Interviewer: The target is a carrier domain-containing protein from bacteria, and the binder is a nanobody, numbered straight along the chain shown.

Target sequence: MKEKIVAIIREMAAEYGWSVVSDFSDDTVLLESGLDSLGFAILVARLEEELQYDPFSMMDEPVYPRTLGEFVAVYERYAS

Starting nanobody sequence: QVQLVESGGGLVQAGGSLRLSCAASGRTSSTKTMGWFRQAPGKEREFVAAIQVNLGFTYYADSVKGRFTISRDNAKNTVYLQMNSLKPEDTAVYYCAAADRRDLVYYVGGYAYWGQGTQVTVSS

Computed backbone of the complex, before any changes:
Amino acid sequence: MKEKIVAIIREMAAEYGWSVVSDFSDDTVLLESGLDSLGFAILVARLEEELQYDPFSMMDEPVYPRTLGEFVAVYERYAS
Amino acid sequence: QVQLVESGGGLVQAGGSLRLSCAASGRTSSTKTMGWFRQAPGKEREFVAAIQVNLGFTYYADSVKGRFTISRDNAKNTVYLQMNSLKPEDTAVYYCAAADRRDLVYYVGGYAYWGQGTQVTVSS
Repeated sequence: MKEKIVAIIREMAAEYGWSVVSDFSDDTVLLESGLDSLGFAILVARLEEELQYDPFSMMDEPVYPRTLGEFVAVYERYAS
Repeated sequence: QVQLVESGGGLVQAGGSLRLSCAASGRTSSTKTMGWFRQAPGKEREFVAAIQVNLGFTYYADSVKGRFTISRDNAKNTVYLQMNSLKPEDTAVYYCAAADRRDLVYYVGGYAYWGQGTQVTVSS
């Protein structure tokens, strides 16, 4: 899951011309990595296209992941 | 169908504050983005602010940054616009909008559902 999400972030950075950090770890804060809030929304939309689900639309209680590790954990929770 | 009902508009002096509310009802489970737009007489409807449902990200037009705050109460399916330091240029009808997508935040065409609007008038 993590490697797929990072690959999509790098693919989007190339498409949109974003400067993103060279290394992504579980502790990487996503809004400090080169993604802005619009980029994050586009990432979630792109992941829905690739994975066929949007966990933020399936959850009962909102979560606000700050780090890559927290973001990956959200996707893994709803993975089939 | 999603129904949106705005409230909280009115007349206020320049420098004053208002809080707009937008209550959402109906099939709200597919709603991903909620926002506020405004339309002054003789102008096109323009973006004011938006919030991502369950992600919590917020977006603002440059003209309102630092003065307006969008927030959401998930339990009530209600979005708020706190408007501080109001200027006569903020005079408009304010519309609540909802979208089933996340990636067209700033654009009228990205929003499928609209309220009827609430008038905000800022006097000098």

Every structure and every binding result we discuss is computed by a model; none is measured in a laboratory. Round 1 makes two swaps in the nanobody: asparagine in place of Phe57 and lysine in place of Arg102. Which direction is binding predicted to move?

Designer: Phe57, in the second binding loop (CDR2), packs on the target's Leu31, Ser37 and Phe40. Arg102, in CDR3, packs on the target's Ala41 and Val44, forms a salt bridge with its Asp54 and hydrogen-bonds to its Ser57. Predicted binding moves downward, by a large margin, so the starting design stays the current lead. Neither new side chain is placed with confidence. Asparagine is probably too polar and small to replace an aromatic ring beside Leu31 and Phe40, but the two effects can't be separated.

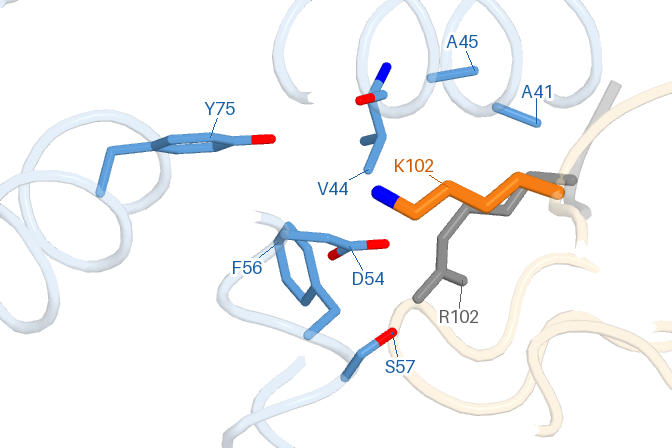
Lysine in place of Arg102, with the old side chain gray, the new one orange and target residues including Ala41, Val44, Asp54 and Ser57 blue. Dashes in these pictures mark polar contacts in a single prediction; the text counts only contacts that most of the models share.

Interviewer: Round 2 pairs aspartate in place of Gly56 with lysine in place of Arg102. Is this variant predicted to bind more strongly?

Designer: Gly56, in CDR2, only grazes the target's Tyr64, while Arg102 has the contacts just described. No, it is predicted to bind much more weakly, and the lead is unchanged. The model gives no reliable position for either new side chain. Lysine keeps the positive charge of arginine, so charge alone may not be enough at 102, though the new aspartate could also be to blame.

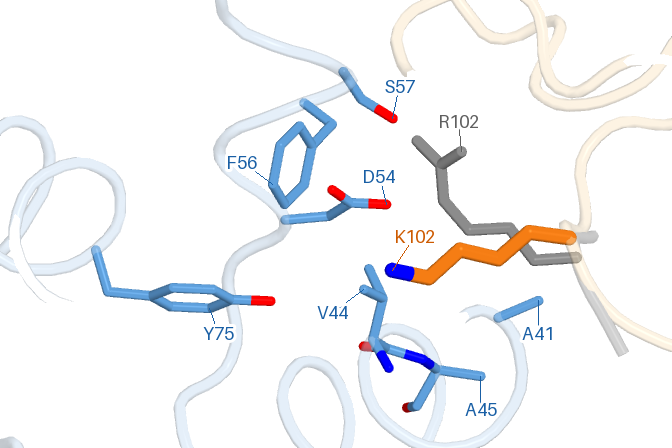
Lysine in place of Arg102 in round 2, shown on the earlier pose near the target's Ala41, Val44, Asp54 and Ser57.

Interviewer: Round 3 puts valine in place of Ser29 and lysine in place of Tyr59. Does that help or hurt predicted binding?

Designer: Ser29, in CDR1, makes only slight contact with the target's Ser57. Tyr59, in CDR2, packs on the target's Ser37 and Leu38, and its side chain hydrogen-bonds to the backbone of Ser37. The pair hurts predicted binding badly, so the lead stands. Neither new contact can be read with confidence. A likely factor is lysine's charge, a poor match for Leu38.

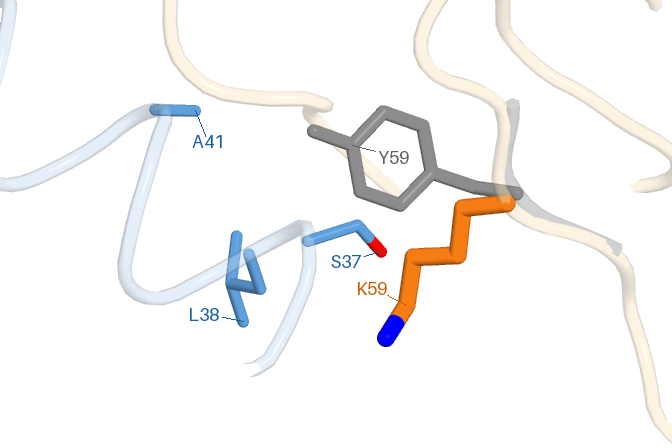
Lysine in place of Tyr59, shown on the earlier pose near the target's Ser37, Leu38 and Ala41.

Interviewer: Round 4 changes two neighbors in CDR2: methionine in place of Asn54 and lysine in place of Leu55. Which way does predicted binding go?

Designer: Asn54 packs on the target's Phe56, Met59 and Pro62, and its side chain hydrogen-bonds to the backbone of Phe56. Leu55 packs on the target's Val44 and Phe56. The prediction goes sharply downward, and the lead is kept. Both new side chains lack a dependable placement. Lysine probably puts a charge where the target offers nonpolar surface, but methionine's share is unknown.

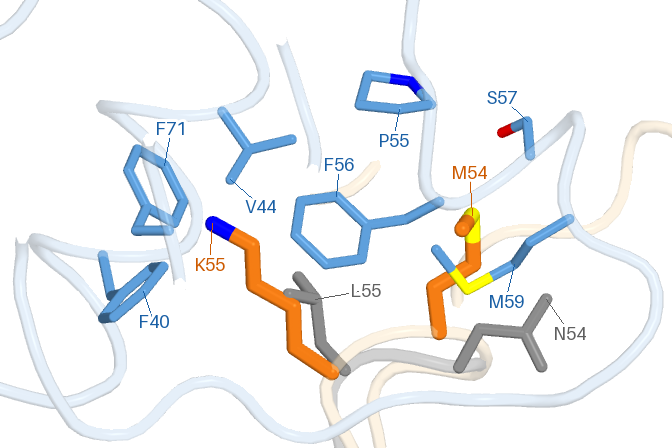
Methionine in place of Asn54 and lysine in place of Leu55, shown on the earlier pose near the target's Val44, Phe56 and Met59.

Interviewer: Round 5 tries tyrosine in place of Leu55 and alanine in place of Tyr59. Is the variant expected to bind more strongly?

Designer: The old Leu55 sits against the target's Val44 and Phe56, and the old Tyr59 against Ser37 and Leu38. No, it is expected to bind far more weakly, and the lead doesn't change. No new contact is modelled with confidence. Alanine removes the ring at 59, and tyrosine adds bulk at 55; either could explain the loss.

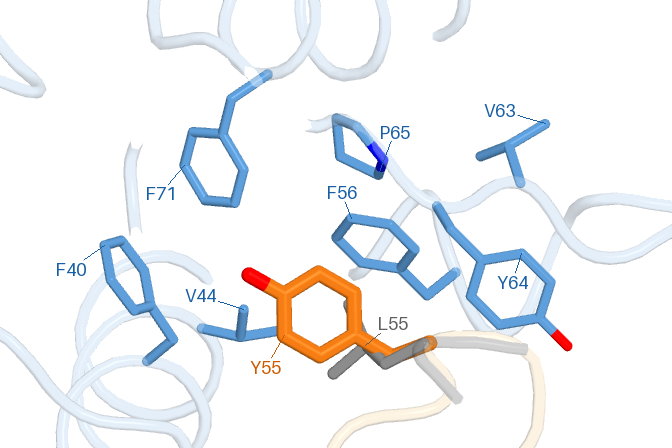
Tyrosine in place of Leu55, near the target's Val44, Phe56 and Tyr64.

Interviewer: Round 6 is a single swap: glycine in place of Asn54. Does it help or hurt predicted binding?

Designer: Asn54 still has its packing on the target's Phe56, Met59 and Pro62, plus the hydrogen bond to the backbone of Phe56. Neither: predicted binding is about the same, so the lead stays. Gly54 instead shares a backbone-to-backbone hydrogen bond with the target's Val63. That bond may make up for the lost side chain, which suggests that asparagine isn't essential here.

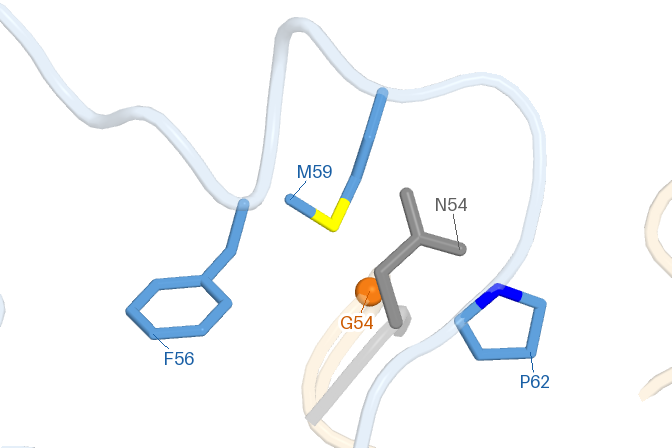
Glycine in place of Asn54, near the target's Phe56, Met59 and Pro62.

Interviewer: Round 7 puts leucine in place of Ser29. Which direction does predicted binding move?

Designer: Ser29 makes just that slight contact with the target's Ser57. Predicted binding moves nowhere, and the lead is unchanged. Leu29 also merely grazes Ser57. The site is probably too far out at the edge for a larger nonpolar side chain to matter.

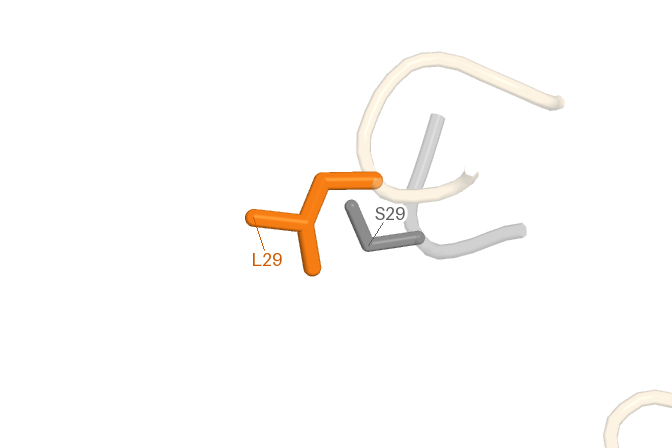
Leucine in place of Ser29, with no target residue close enough to be drawn.

Interviewer: Round 8 is isoleucine in place of Leu55. Is it predicted to bind more strongly?

Designer: Leu55 packs on the target's Val44 and Phe56. No, it is predicted to be comparable, so the lead remains. Ile55 packs on the same two residues, and the nanobody's Asp103 now also packs on the target's Ile42 and Ala45. Isoleucine and leucine are alike in size and both nonpolar, which likely explains the tie.

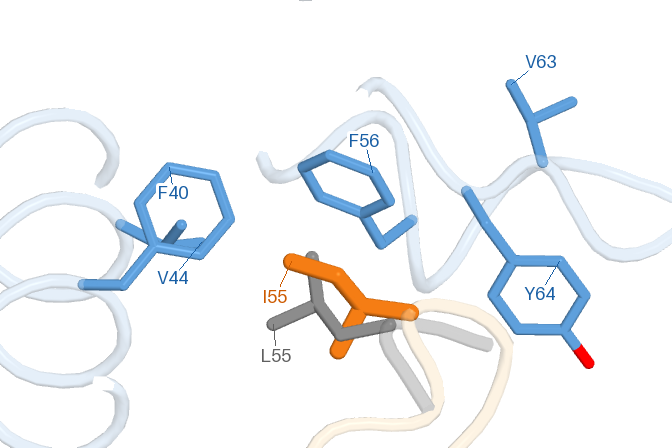
Isoleucine in place of Leu55, near the target's Phe40, Val44 and Phe56.

Interviewer: Round 9 combines phenylalanine in place of Tyr59 with isoleucine in place of Val105. Help or hurt?

Designer: Tyr59 has its packing on the target's Ser37 and Leu38 and its hydrogen bond to the Ser37 backbone. Val105, in CDR3, lightly touches Leu38. The prediction is neither, with binding about level and the lead kept. Phe59 still packs on Ser37 and Leu38 without the hydrogen bond, and Ile105 lightly touches Leu38 and Ala41. The aromatic ring may matter more at 59 than the hydroxyl, unless isoleucine is hiding a small loss.

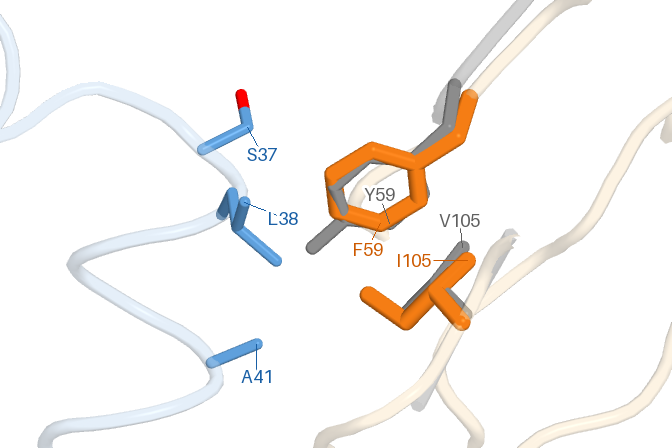
Phenylalanine in place of Tyr59 and isoleucine in place of Val105, near the target's Ser37, Leu38 and Ala41.

Interviewer: Round 10 has aspartate in place of Asn54 and leucine in place of Tyr59. Which way does the prediction point?

Designer: Asn54 lies against the target's Phe56, Met59 and Pro62, and Tyr59 against Ser37 and Leu38. It points steeply downward, and the lead holds. Neither replacement has a trustworthy position. Leucine is nonpolar but has no aromatic ring, and aspartate adds a negative charge; the pair doesn't show which matters more.

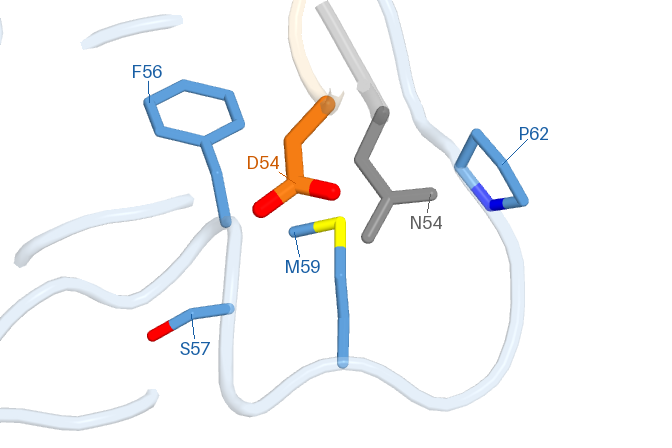
Aspartate in place of Asn54, near the target's Phe56, Ser57, Met59 and Pro62.

Interviewer: Round 11 places asparagine at Lys32 and glutamate at Asn54. Is stronger binding predicted?

Designer: Lys32, in CDR1, forms salt bridges with the target's Glu48 and Asp54, while Asn54 packs around Phe56. No, much weaker binding is predicted, so the lead stays put. The new contacts are too uncertain to read. Asparagine gives up the positive charge facing two acidic residues, a likely cost, though glutamate may add to it.

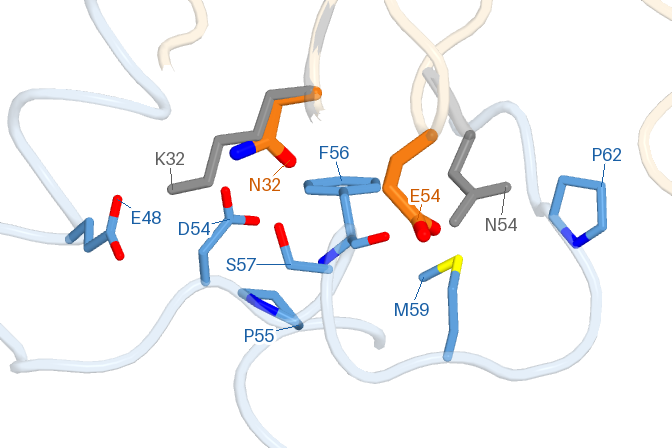
Asparagine in place of Lys32 and glutamate in place of Asn54, shown on the earlier pose near the target's Glu48, Asp54 and Phe56.

Interviewer: Round 12 uses glycine in place of Ser29 and alanine in place of Tyr59. Does this help or hurt the predicted binding?

Designer: Ser29 touches the target's Ser57 slightly; Tyr59 packs on Ser37 and Leu38. It hurts, plainly, and the lead is retained. Neither new residue keeps a steady target contact, though the backbone of the nanobody's Thr58 gains a hydrogen bond to Ser37. Losing the large ring at 59 is the likelier cause, but the swaps aren't tested apart.

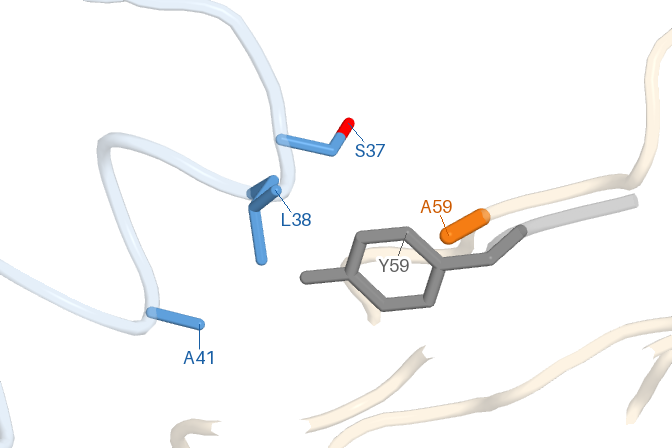
Alanine in place of Tyr59, near the target's Ser37, Leu38 and Ala41.

Interviewer: Round 13 tries threonine in place of Asn54 with leucine in place of Tyr59. Which direction?

Designer: The old contacts are again Asn54 with the target's Phe56, Met59 and Pro62, and Tyr59 with Ser37 and Leu38. Predicted binding moves downward, plainly, and the lead survives. Neither new side chain is placed reliably. As before, leucine may fail to replace the aromatic ring, but threonine could contribute.

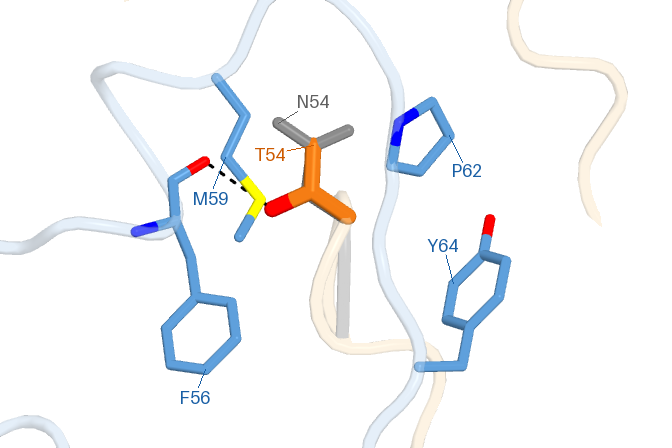
Threonine in place of Asn54, near the target's Phe56, Met59, Pro62 and Tyr64.

Interviewer: Round 14 is tyrosine in place of Arg102, alone. Is it predicted to bind more strongly?

Designer: Arg102 packs on the target's Ala41 and Val44, with a salt bridge to Asp54 and a hydrogen bond to Ser57. Yes, it is predicted to bind more strongly, and it becomes the current lead. Tyr102 packs on Ala41, Val44 and Asp54 and hydrogen-bonds to Asp54. Leu55 also packs on Ala41, while Asn54 gives up its hydrogen bond to the Phe56 backbone. An aromatic ring probably suits this largely nonpolar patch, with the hydroxyl keeping a polar link.

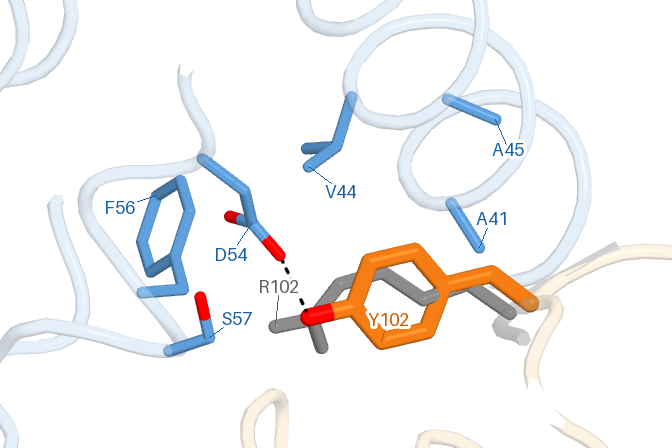
Tyrosine in place of Arg102, near the target's Ala41, Val44, Asp54 and Ser57.

Interviewer: Round 15 builds on that lead, with arginine in place of Lys32. Help or hurt?

Designer: Lys32 bridges to the target's Glu48 and Asp54. The swap is predicted to hurt, plainly, so the Tyr102 design remains the lead. Arg32 keeps both salt bridges, so the contacts don't explain the drop.

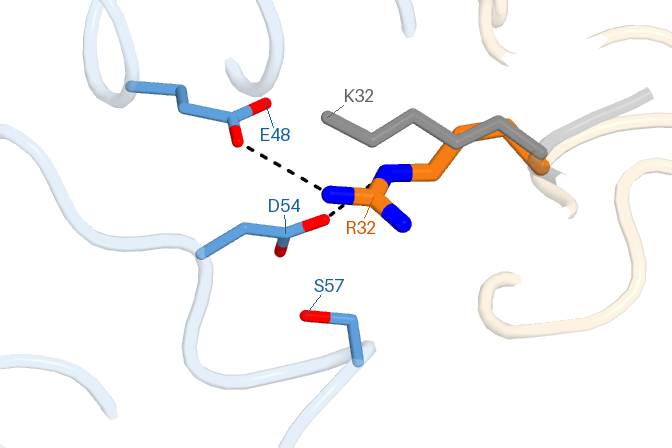
Arginine in place of Lys32, near the target's Glu48, Asp54 and Ser57.

Interviewer: Round 16 adds asparagine in place of Gln52 and leucine in place of Val108. Which way does predicted binding move?

Designer: Gln52, in CDR2, lightly touches the target's Leu38 and Ala41. Val108, in CDR3, has no steady target contact. The prediction moves upward, and both swaps join the lead. Asn52 lightly touches only Ala41, and Leu108 still has no steady contact. Elsewhere, Leu55 packs on Val44 and Asp103 on Ile42, while Tyr59 loses a hydrogen bond to the Leu38 backbone. Any benefit is probably indirect, and neither swap can claim it alone.

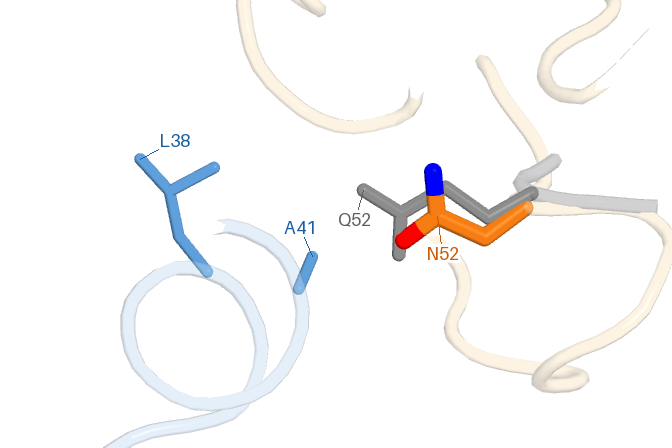
Asparagine in place of Gln52, near the target's Leu38 and Ala41.

Interviewer: Round 17 puts phenylalanine at both Leu55 and Tyr102. Is this predicted to bind more strongly than the current lead?

Designer: Leu55 packs on the target's Ala41, Val44 and Phe56; Tyr102 packs on Ala41, Val44 and Asp54 and hydrogen-bonds to Asp54. No, the prediction is far weaker, and the lead is untouched. Neither phenylalanine is placed with confidence. Phe102 lacks the hydroxyl that can reach Asp54, and Phe55 is bulkier than leucine; either may be responsible.

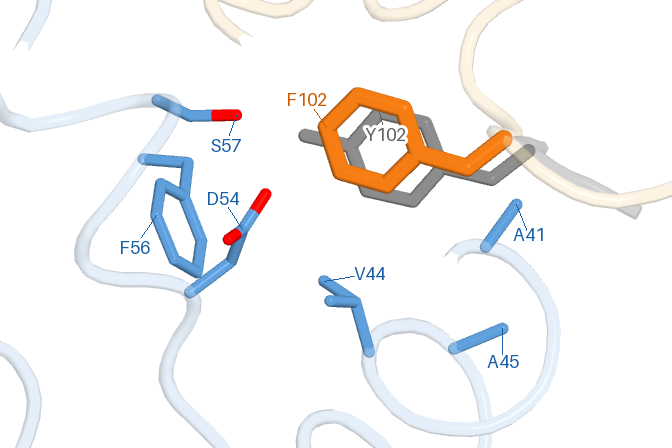
Phenylalanine in place of Tyr102, near the target's Ala41, Val44, Asp54 and Phe56.

Interviewer: Round 18 has proline in place of Val105 and aspartate in place of Ala112. Does it help or hurt?

Designer: Val105 lightly touches the target's Leu38, and Ala112, also in CDR3, has no steady target contact. The pair is predicted to help, and it becomes the lead. Pro105 now packs on Leu38, while Asp112 still has no steady contact. Proline's rigid, nonpolar ring may suit Leu38, but aspartate's part is unresolved.

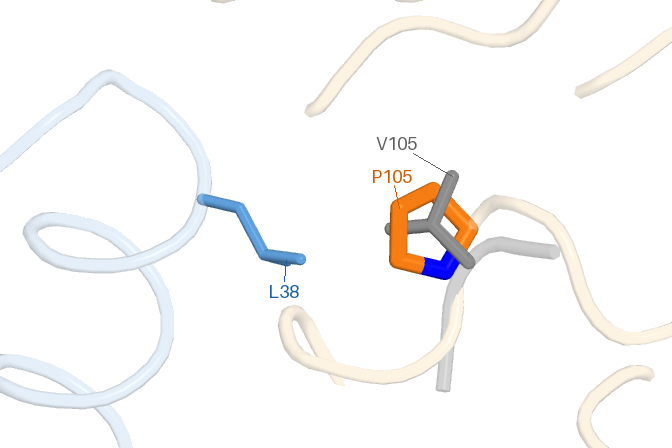
Proline in place of Val105, near the target's Leu38.

Interviewer: So which design ends up on top?

Designer: The round 18 design, which carries Asn52, Tyr102, Pro105, Leu108 and Asp112. It is predicted to bind far better than the start, with moderate confidence in the modelled interface.

Final nanobody sequence: QVQLVESGGGLVQAGGSLRLSCAASGRTSSTKTMGWFRQAPGKEREFVAAINVNLGFTYYADSVKGRFTISRDNAKNTVYLQMNSLKPEDTAVYYCAAADRYDLPYYLGGYDYWGQGTQVTVSS

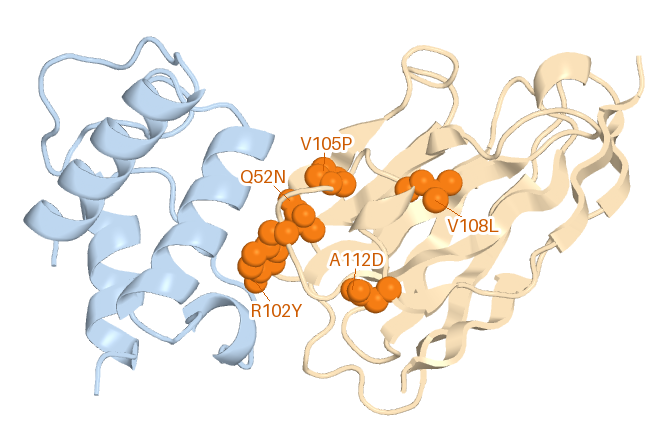
The whole final complex, with the target pale blue, the binder pale orange and the side chains that differ from the start as orange spheres.

Interviewer: What does this target want from a binder?

Designer: The predictions favor a nonpolar center with polar contacts at its edge. At 102, tyrosine does best, against the target's Ala41, Val44 and Asp54; lysine and phenylalanine appear only in losing pairs. At 55, leucine or isoleucine suits Val44 and Phe56, while lysine, tyrosine and phenylalanine all sit in losing pairs. At 59, an aromatic side chain looks safest beside Leu38, since every pair with lysine, alanine or leucine there falls.

At 32, the predictions favor keeping lysine opposite Glu48 and Asp54: even arginine does worse, for reasons the contacts don't show. Phe57 is worth keeping against Leu31 and Phe40, though its only test is a paired one. Position 54 tolerates glycine, but its pairs with methionine, aspartate, glutamate or threonine all lose. Proline at 105 is promising against Leu38, with its credit shared. Position 29 accepts leucine and offers little to gain.

What to avoid, then, is charge against the nonpolar patch, loss of the ring at 59, and loss of the positive charge at 32. Where swaps come in pairs, those remain leads to test one at a time.